Client: My target is a C-GCAxxG-C-C family protein from Oscillospiraceae.

Target sequence: MLEKRCVDYFGQDHNCSMSTFHGGCDEWGVSPCDQTMCVMRGYGGGFGCGNVCGALTGAIAALAAYYIRDPQQRSEAFSQAAAGVVADFKQAFGSEMCADIAPRYKSQGRRCDEVVALTARLMEKYKK

Starting minibinder sequence: GLPNYSPEERARVLAAFGRGLDAARRAGMSYSDARRAVYEAMSSEDFDVLIAMRDERDEVIDRFYAAERQ

Consultant: All structures and binding effects here are computed predictions, and none has been checked by experiment.

Client: In the first trial, what happens to binding with P3M+R10K?

Consultant: It is predicted to go down. The backbone of binder Pro3, in the N-terminal loop, hydrogen-bonds to target Arg110. In the variant, the binder docks differently and its Met3 rests against target Gln91. Binder position 10, in helix 1, has no stable contact as arginine or lysine. The starting design remains the parent sequence, the best so far and the basis for the next trial.

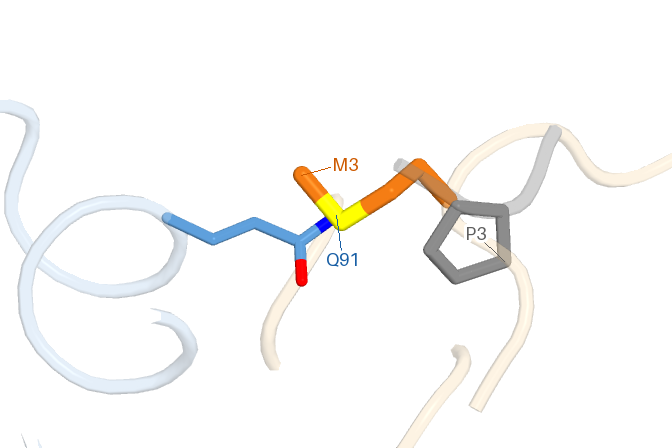
P3M with the old binder overlaid on the new pose, showing the old side chain in gray, the new one in orange and target Gln91 in blue. These views use one predicted model apiece and draw its polar contacts as dashes; the discussion ignores those that don't recur across predictions.

Client: Would S32H+S44D hurt the binder's grip on the target?

Consultant: No, it is expected to improve it. Neither binder serine has a steady partner. In helix 2, the new His32 reaches target Gln12, lying against it and forming a hydrogen bond. In helix 3, the new Asp44 touches target Met1 and forms a salt bridge with target Lys4. These gains may outweigh the packing lost between binder Arg35 and target Asp8, and between binder Tyr39 and target Lys4. Neither substitution can be credited alone, and both enter the parent sequence.

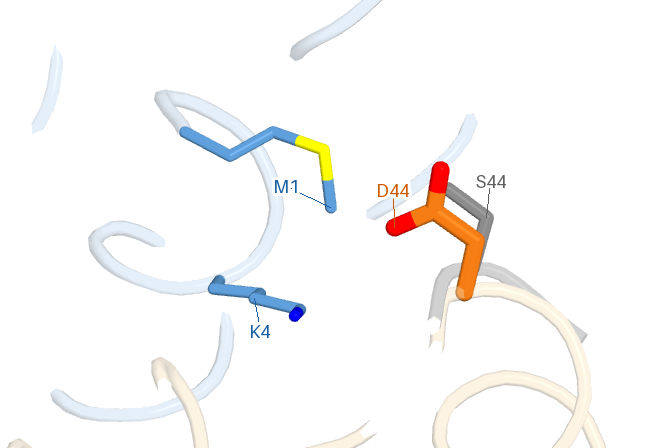
S44D beside target Met1 and Lys4.

Client: Is the I61F variant worth synthesizing if my goal is tighter binding?

Consultant: Yes, the prediction suggests it is. Binder position 61, in helix 4, has no lasting target contact before or after. Elsewhere, binder Arg35, Phe47 and Arg54 gain packing against target Gln12, Glu3 and Phe10, respectively, while binder Leu2 loses target Gln108. The larger side chain may act indirectly by adjusting how the helices sit. The parent sequence takes on I61F.

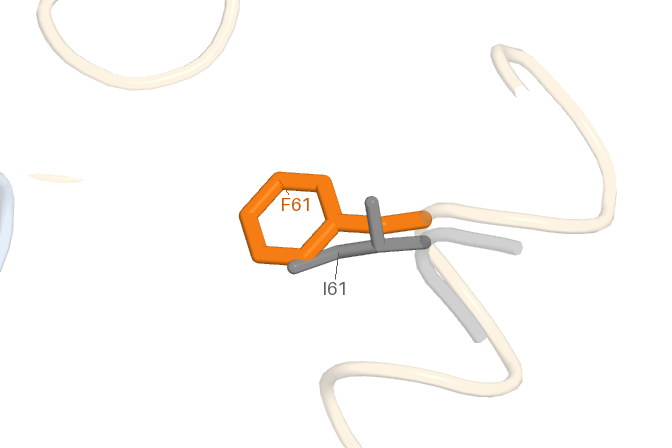
I61F, with no target residue near enough to draw.

Client: Is binding impaired by R35L?

Consultant: Yes, severely, according to the prediction. Binder Arg35, in helix 2, forms a salt bridge with target Asp8, hydrogen-bonds to its backbone and leans on target Gln12. Leucine's side chain can supply neither polar interaction, which may be why the binder docks differently, with the leucine against target Glu114. The parent sequence keeps its arginine.

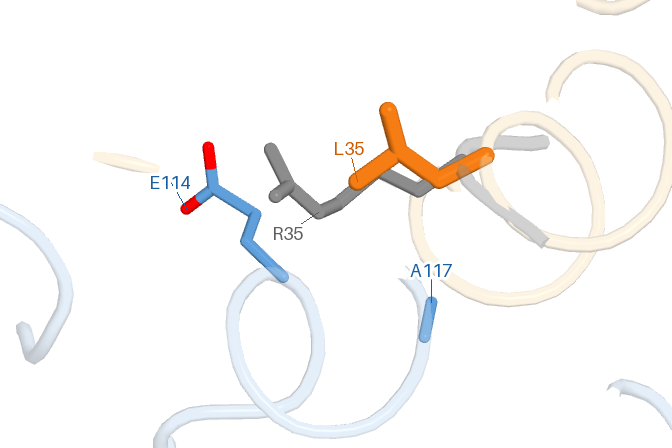
R35L with target Glu114 and Ala117, the old binder overlaid on the new pose.

Client: What happens to binding in the D44Y variant?

Consultant: It is predicted to stay put. In the current parent sequence, binder Asp44 only grazes target Lys4. Tyrosine lies against target Glu3 and Lys4, and binder Glu40 gains a backbone hydrogen bond to that lysine. The added contacts bring no clear advantage, so the position seems tolerant. The substitution is not kept.

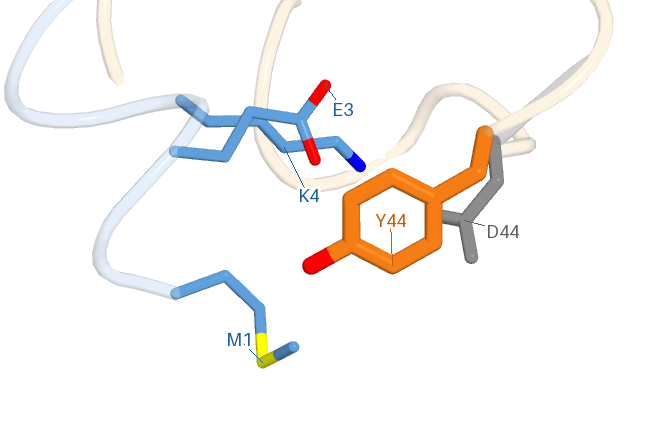
D44Y beside target Met1, Glu3 and Lys4.

Client: Would F47R+A52E hurt the binder's grip?

Consultant: Yes, it is expected to weaken binding greatly. In helix 3, binder Phe47 covers target Glu3, Lys4 and Val7, while binder Ala52 sits against target Arg110. The variant has no reliable docking arrangement. An aromatic ring plausibly suits the valine and the hydrocarbon stems of its charged neighbors better than arginine does, but this trial cannot separate the two substitutions. Both are dropped.

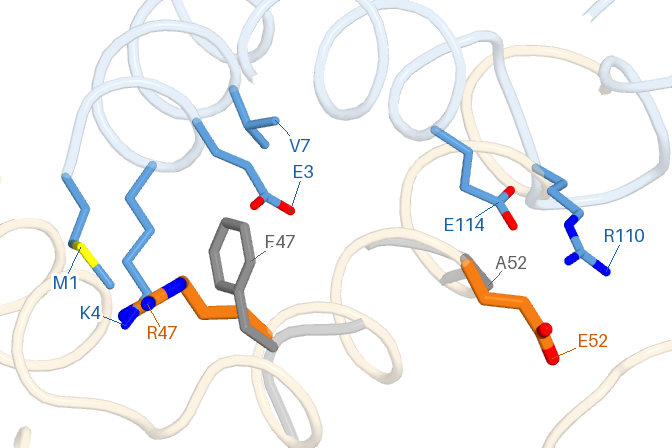
F47R+A52E overlaid on the earlier pose, with target residues including Glu3, Lys4, Val7 and Arg110.

Client: Is N4V+R69E worth making for tighter binding?

Consultant: No, it is predicted to bind worse. Both positions lie in binder loops, and neither engages the target steadily before or after. Packing disappears between binder Glu40 and target Met1, and between binder Arg54 and target Phe10, but how the substitutions would cause that is unclear. The parent sequence is unchanged.

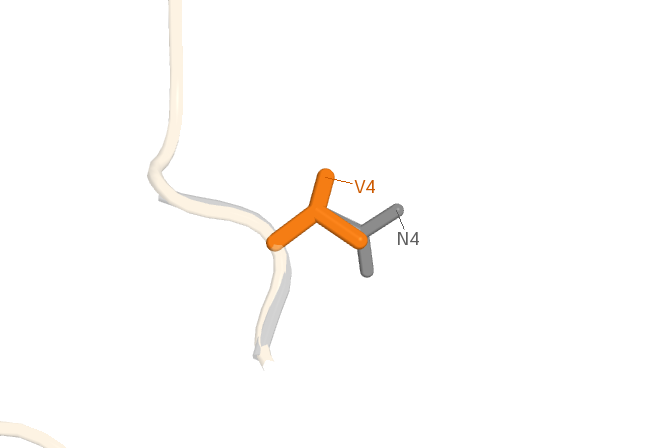
N4V, with no target residue within drawing range.

Client: Is binding impaired by P3M+R69E?

Consultant: Yes, predicted binding is badly impaired. In the parent sequence, Pro3 makes its backbone hydrogen bond to target Arg110, while binder Arg69 has no regular partner. The variant cannot be placed on the target with confidence. Methionine can still accept a backbone hydrogen bond, so the old contacts do not explain a loss this large. Neither substitution is retained.

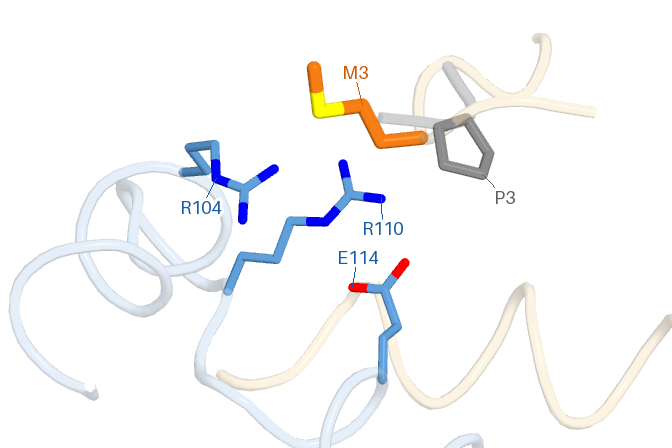
P3M overlaid on the earlier pose, near target Arg104, Arg110 and Glu114.

Client: What happens to binding with P3M+A66P?

Consultant: It is expected to stay about the same. Binder Met3 keeps the backbone hydrogen bond to target Arg110, and binder loop position 66 has no stable contact either way. Binder Glu40 and Arg54 lose their packing against target Met1 and Phe10, respectively, with no evident cost here. Proline therefore seems dispensable at binder position 3 in at least one context. The parent sequence stays as it is.

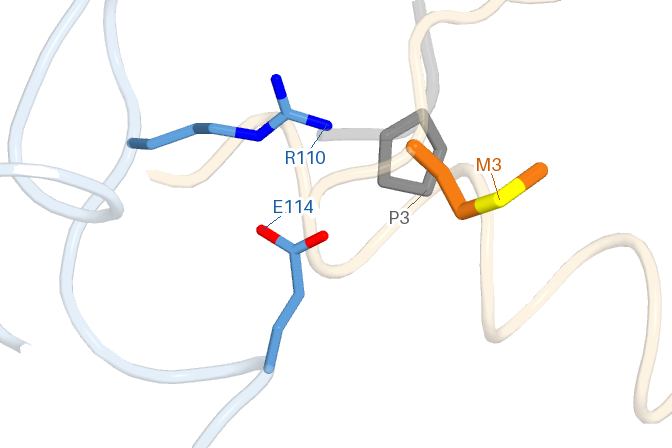
P3M beside target Arg110 and Glu114.

Client: Would R54E+D55E loosen the binder's hold?

Consultant: Yes, modeled binding weakens drastically. In helix 4, binder Arg54 forms a salt bridge with target Asp113, lies against target Phe10 and Arg111, and hydrogen-bonds to that phenylalanine's backbone. Binder Asp55 pairs with target Arg111, and both binder residues make backbone hydrogen bonds to target Gly109. The variant finds no convincing placement. Glutamate at binder position 54 would probably repel target Asp113, though the longer acid at 55 may also fit poorly. Both are discarded.

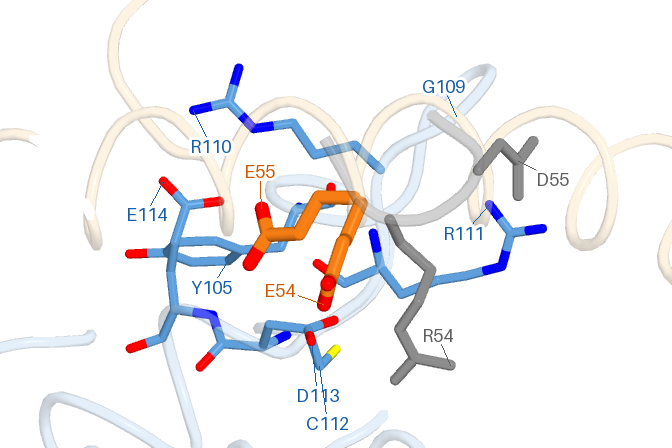
R54E+D55E overlaid on the earlier pose, with target residues including Gly109, Arg111 and Asp113.

Client: If I want tighter binding, is Y31L+R36A worth synthesizing?

Consultant: No, it is expected to bind worse. In helix 2, binder Tyr31 brushes target Gly11 and Gln12, which leucine does not consistently reach. Binder Arg36 sits near the similarly charged target Arg5, whereas alanine just grazes target Asp8. Binder Tyr39 gains packing against target Lys4, but binder Arg35 and Arg54 lose theirs against target Gln12 and Phe10. Any relief from repulsion appears too small to compensate, and the pair is set aside.

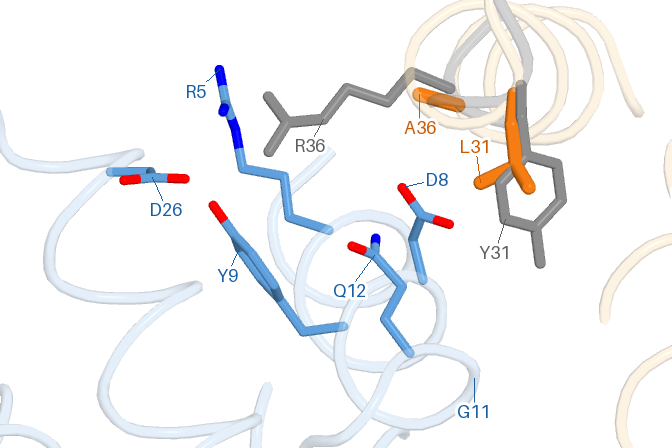
Y31L+R36A with target residues including Arg5, Asp8, Gly11 and Gln12.

Client: Is binding impaired by A66P+R69E?

Consultant: Not at all; it is predicted to be enhanced. Neither position in the binder's C-terminal loop holds a target contact before or after, and binder Glu40 loses packing against target Met1, so the contacts do not explain the gain. Proline restricts the backbone and glutamate reverses a charge, which could alter the tail. Each has appeared with other partners without a benefit, so the effect may depend on the combination. Both join the parent sequence.

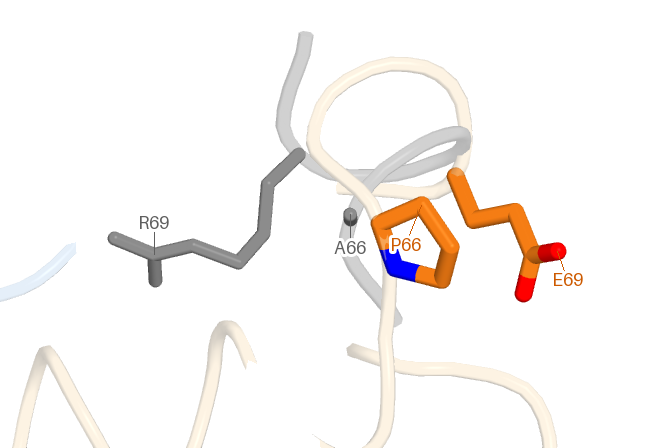
A66P+R69E, with no target residue close enough to show.

Client: What happens to binding in the R35A variant?

Consultant: It is predicted to fall sharply. Alanine leaves only a glancing contact with target Asp8, where binder Arg35 supplies a salt bridge and a hydrogen bond, along with packing against target Gln12. The binder shifts, and its Ile51 loses packing against target Asp113. Together with R35L, this suggests that the site needs arginine's reach, charge and hydrogen bonding. The substitution is rejected.

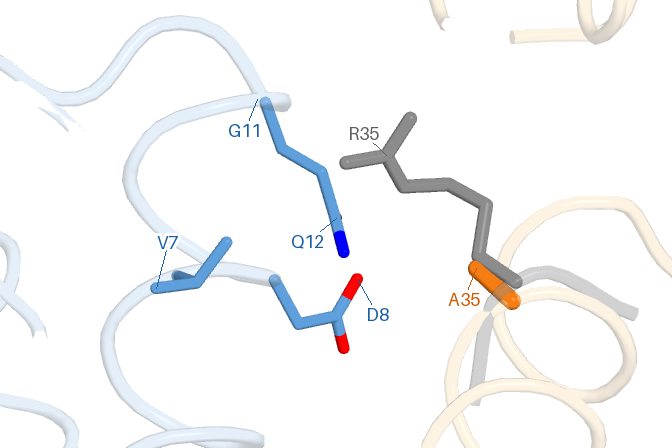
R35A with target Val7, Asp8, Gly11 and Gln12.

Client: Would E40I+R57Q hurt the binder's grip?

Consultant: Yes, the expected grip is far weaker. Binder Glu40, in helix 2, hydrogen-bonds to the backbone of target Met1, and binder Arg57, in helix 4, pairs with the negative charge of target Asp113. No dependable bound arrangement emerges for the variant. Isoleucine's side chain cannot hydrogen-bond and glutamine is uncharged, so either substitution could be responsible. Neither is kept.

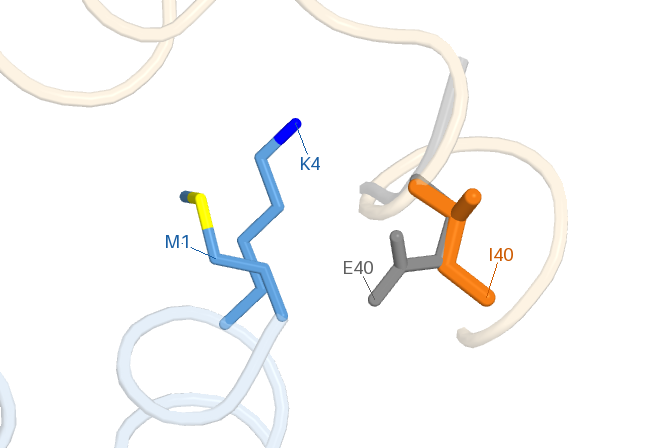
E40I overlaid on the earlier pose, beside target Met1 and Lys4.

Client: Is L2D+Y39A worth making to tighten binding?

Consultant: No, it is predicted to bind far worse. Binder Leu2, in the N-terminal loop, nestles against target Tyr105, Gln108 and Arg110. Binder Tyr39, in helix 2, lies against target Asp8 and makes a backbone hydrogen bond to target Lys4. The variant's position on the target is uncertain. Trading leucine for a small acid while removing the tyrosine ring probably sacrifices packing at separate parts of the interface. The parent sequence stands.

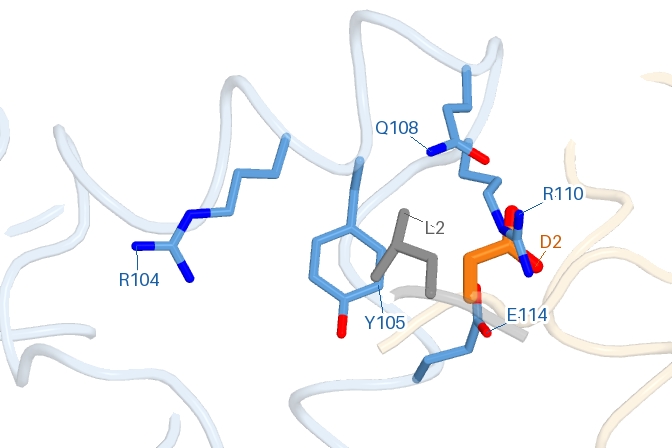
L2D overlaid on the earlier pose, with target residues including Tyr105, Gln108 and Arg110.

Client: Does R54W impair binding?

Consultant: Yes, the predicted loss is large. Despite lying against the positively charged target Arg111, binder Arg54 holds a salt bridge with target Asp113 and a hydrogen bond to the backbone of target Phe10. With tryptophan, the docking becomes unreliable. A bulky neutral ring cannot replace the salt bridge, and this result, like R54E+D55E, fits a need for a long, positive side chain. The arginine stays.

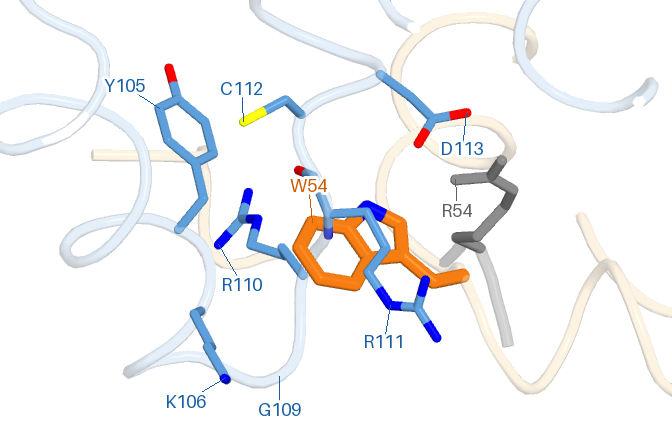
R54W overlaid on the earlier pose, with target residues including Gly109, Arg111 and Asp113.

Client: What happens to binding with R35I+R57F?

Consultant: It is expected to drop steeply. Binder Arg35 and Arg57 form salt bridges with target Asp8 and Asp113, respectively, and the variant has no well-defined place on the target. Hydrophobic replacements probably leave those acids less well satisfied. Since losing Arg35 alone is already costly in the predictions, the contribution of R57F is unknown. Neither is carried forward.

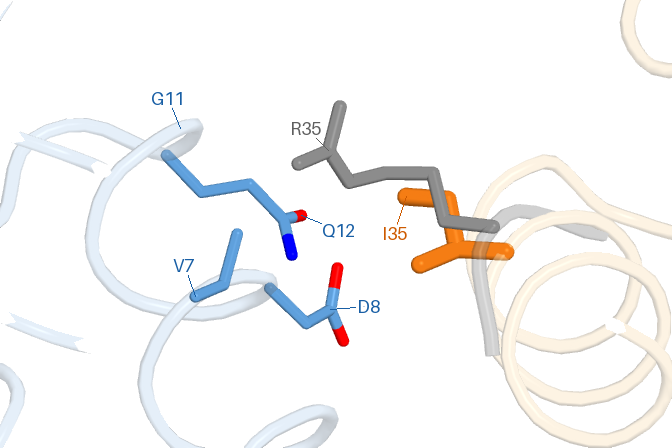
R35I overlaid on the earlier pose, with target Val7, Asp8, Gly11 and Gln12.

Client: Would R35S+R36D hurt the binder's hold on the target?

Consultant: Yes, modeled binding is much weaker. In the current parent sequence, both arginines form salt bridges with target Asp8. The variant shifts, putting binder Ser35 against target Asp113 and binder Asp36 against target Glu3, Lys4 and Val7, close to the negative Asp8. Replacing attraction with repulsion plausibly outweighs the new packing. Both substitutions are left out.

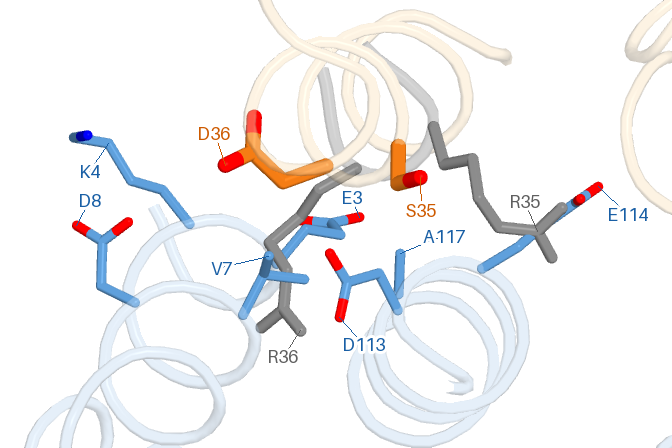
R35S+R36D with the old binder overlaid on the new pose, near target residues including Glu3, Lys4, Val7, Asp8 and Asp113.

Client: Is P3A+R36S worth synthesizing for tighter binding?

Consultant: No, it is predicted to bind much worse. Binder Pro3 hydrogen-bonds through its backbone to target Arg110, and binder Arg36 pairs with target Asp8 despite the nearby target Arg5. The variant yields no trustworthy complex. Serine cannot keep that salt bridge, and alanine may loosen the loop, but their effects cannot be separated. The parent sequence is unchanged.

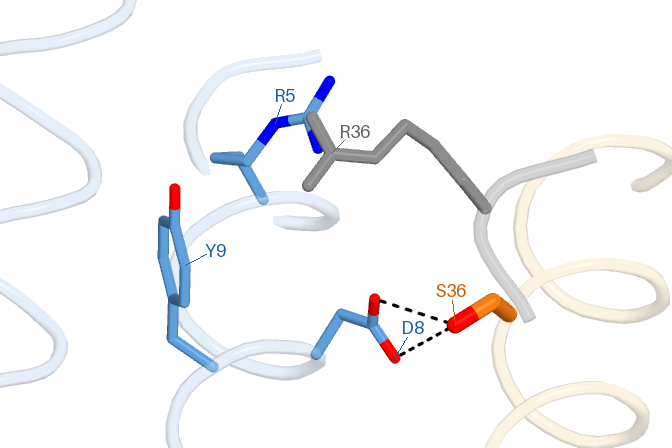
R36S beside target Arg5, Asp8 and Tyr9.

Client: Which design comes out best overall?

Consultant: The one carrying S32H+S44D+I61F+A66P+R69E. It is predicted to bind far better than the starting design, and its interface is modeled with confidence.

Final sequence: GLPNYSPEERARVLAAFGRGLDAARRAGMSYHDARRAVYEAMSDEDFDVLIAMRDERDEVFDRFYPAEEQ

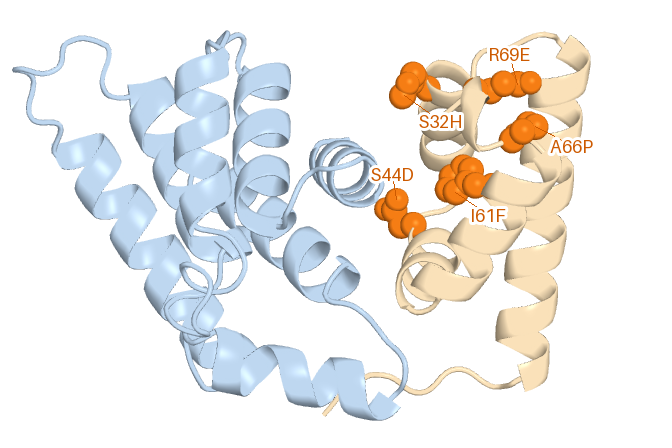
The final complex, with the target in pale blue, the binder in pale orange and the side chains that differ from the start as orange spheres.

Client: What does this target want from a binder?

Consultant: The predictions favor arginines facing target Asp8 and Asp113. The clearest cases are binder Arg35 and Arg54, each combining a salt bridge with a hydrogen bond to the target's backbone. Binder Arg36 and Arg57 appear to support them, though that evidence comes from paired substitutions.

With the same caveat, they favor hydrophobic or aromatic packing from binder Leu2, Tyr39 and Phe47, and acids at binder positions 40 and 55, facing target Met1 and Arg111. Binder His32 offers a hydrogen bond to target Gln12, while binder position 44 accepts aspartate or tyrosine. Binder Phe61 and the Pro66 and Glu69 pair are also favored, despite having no steady target contact.

The predictions argue against making the interface arginines small, hydrophobic or acidic, even where a positive target residue lies nearby, and against combinations that put charges in place of binder Leu2 or Phe47.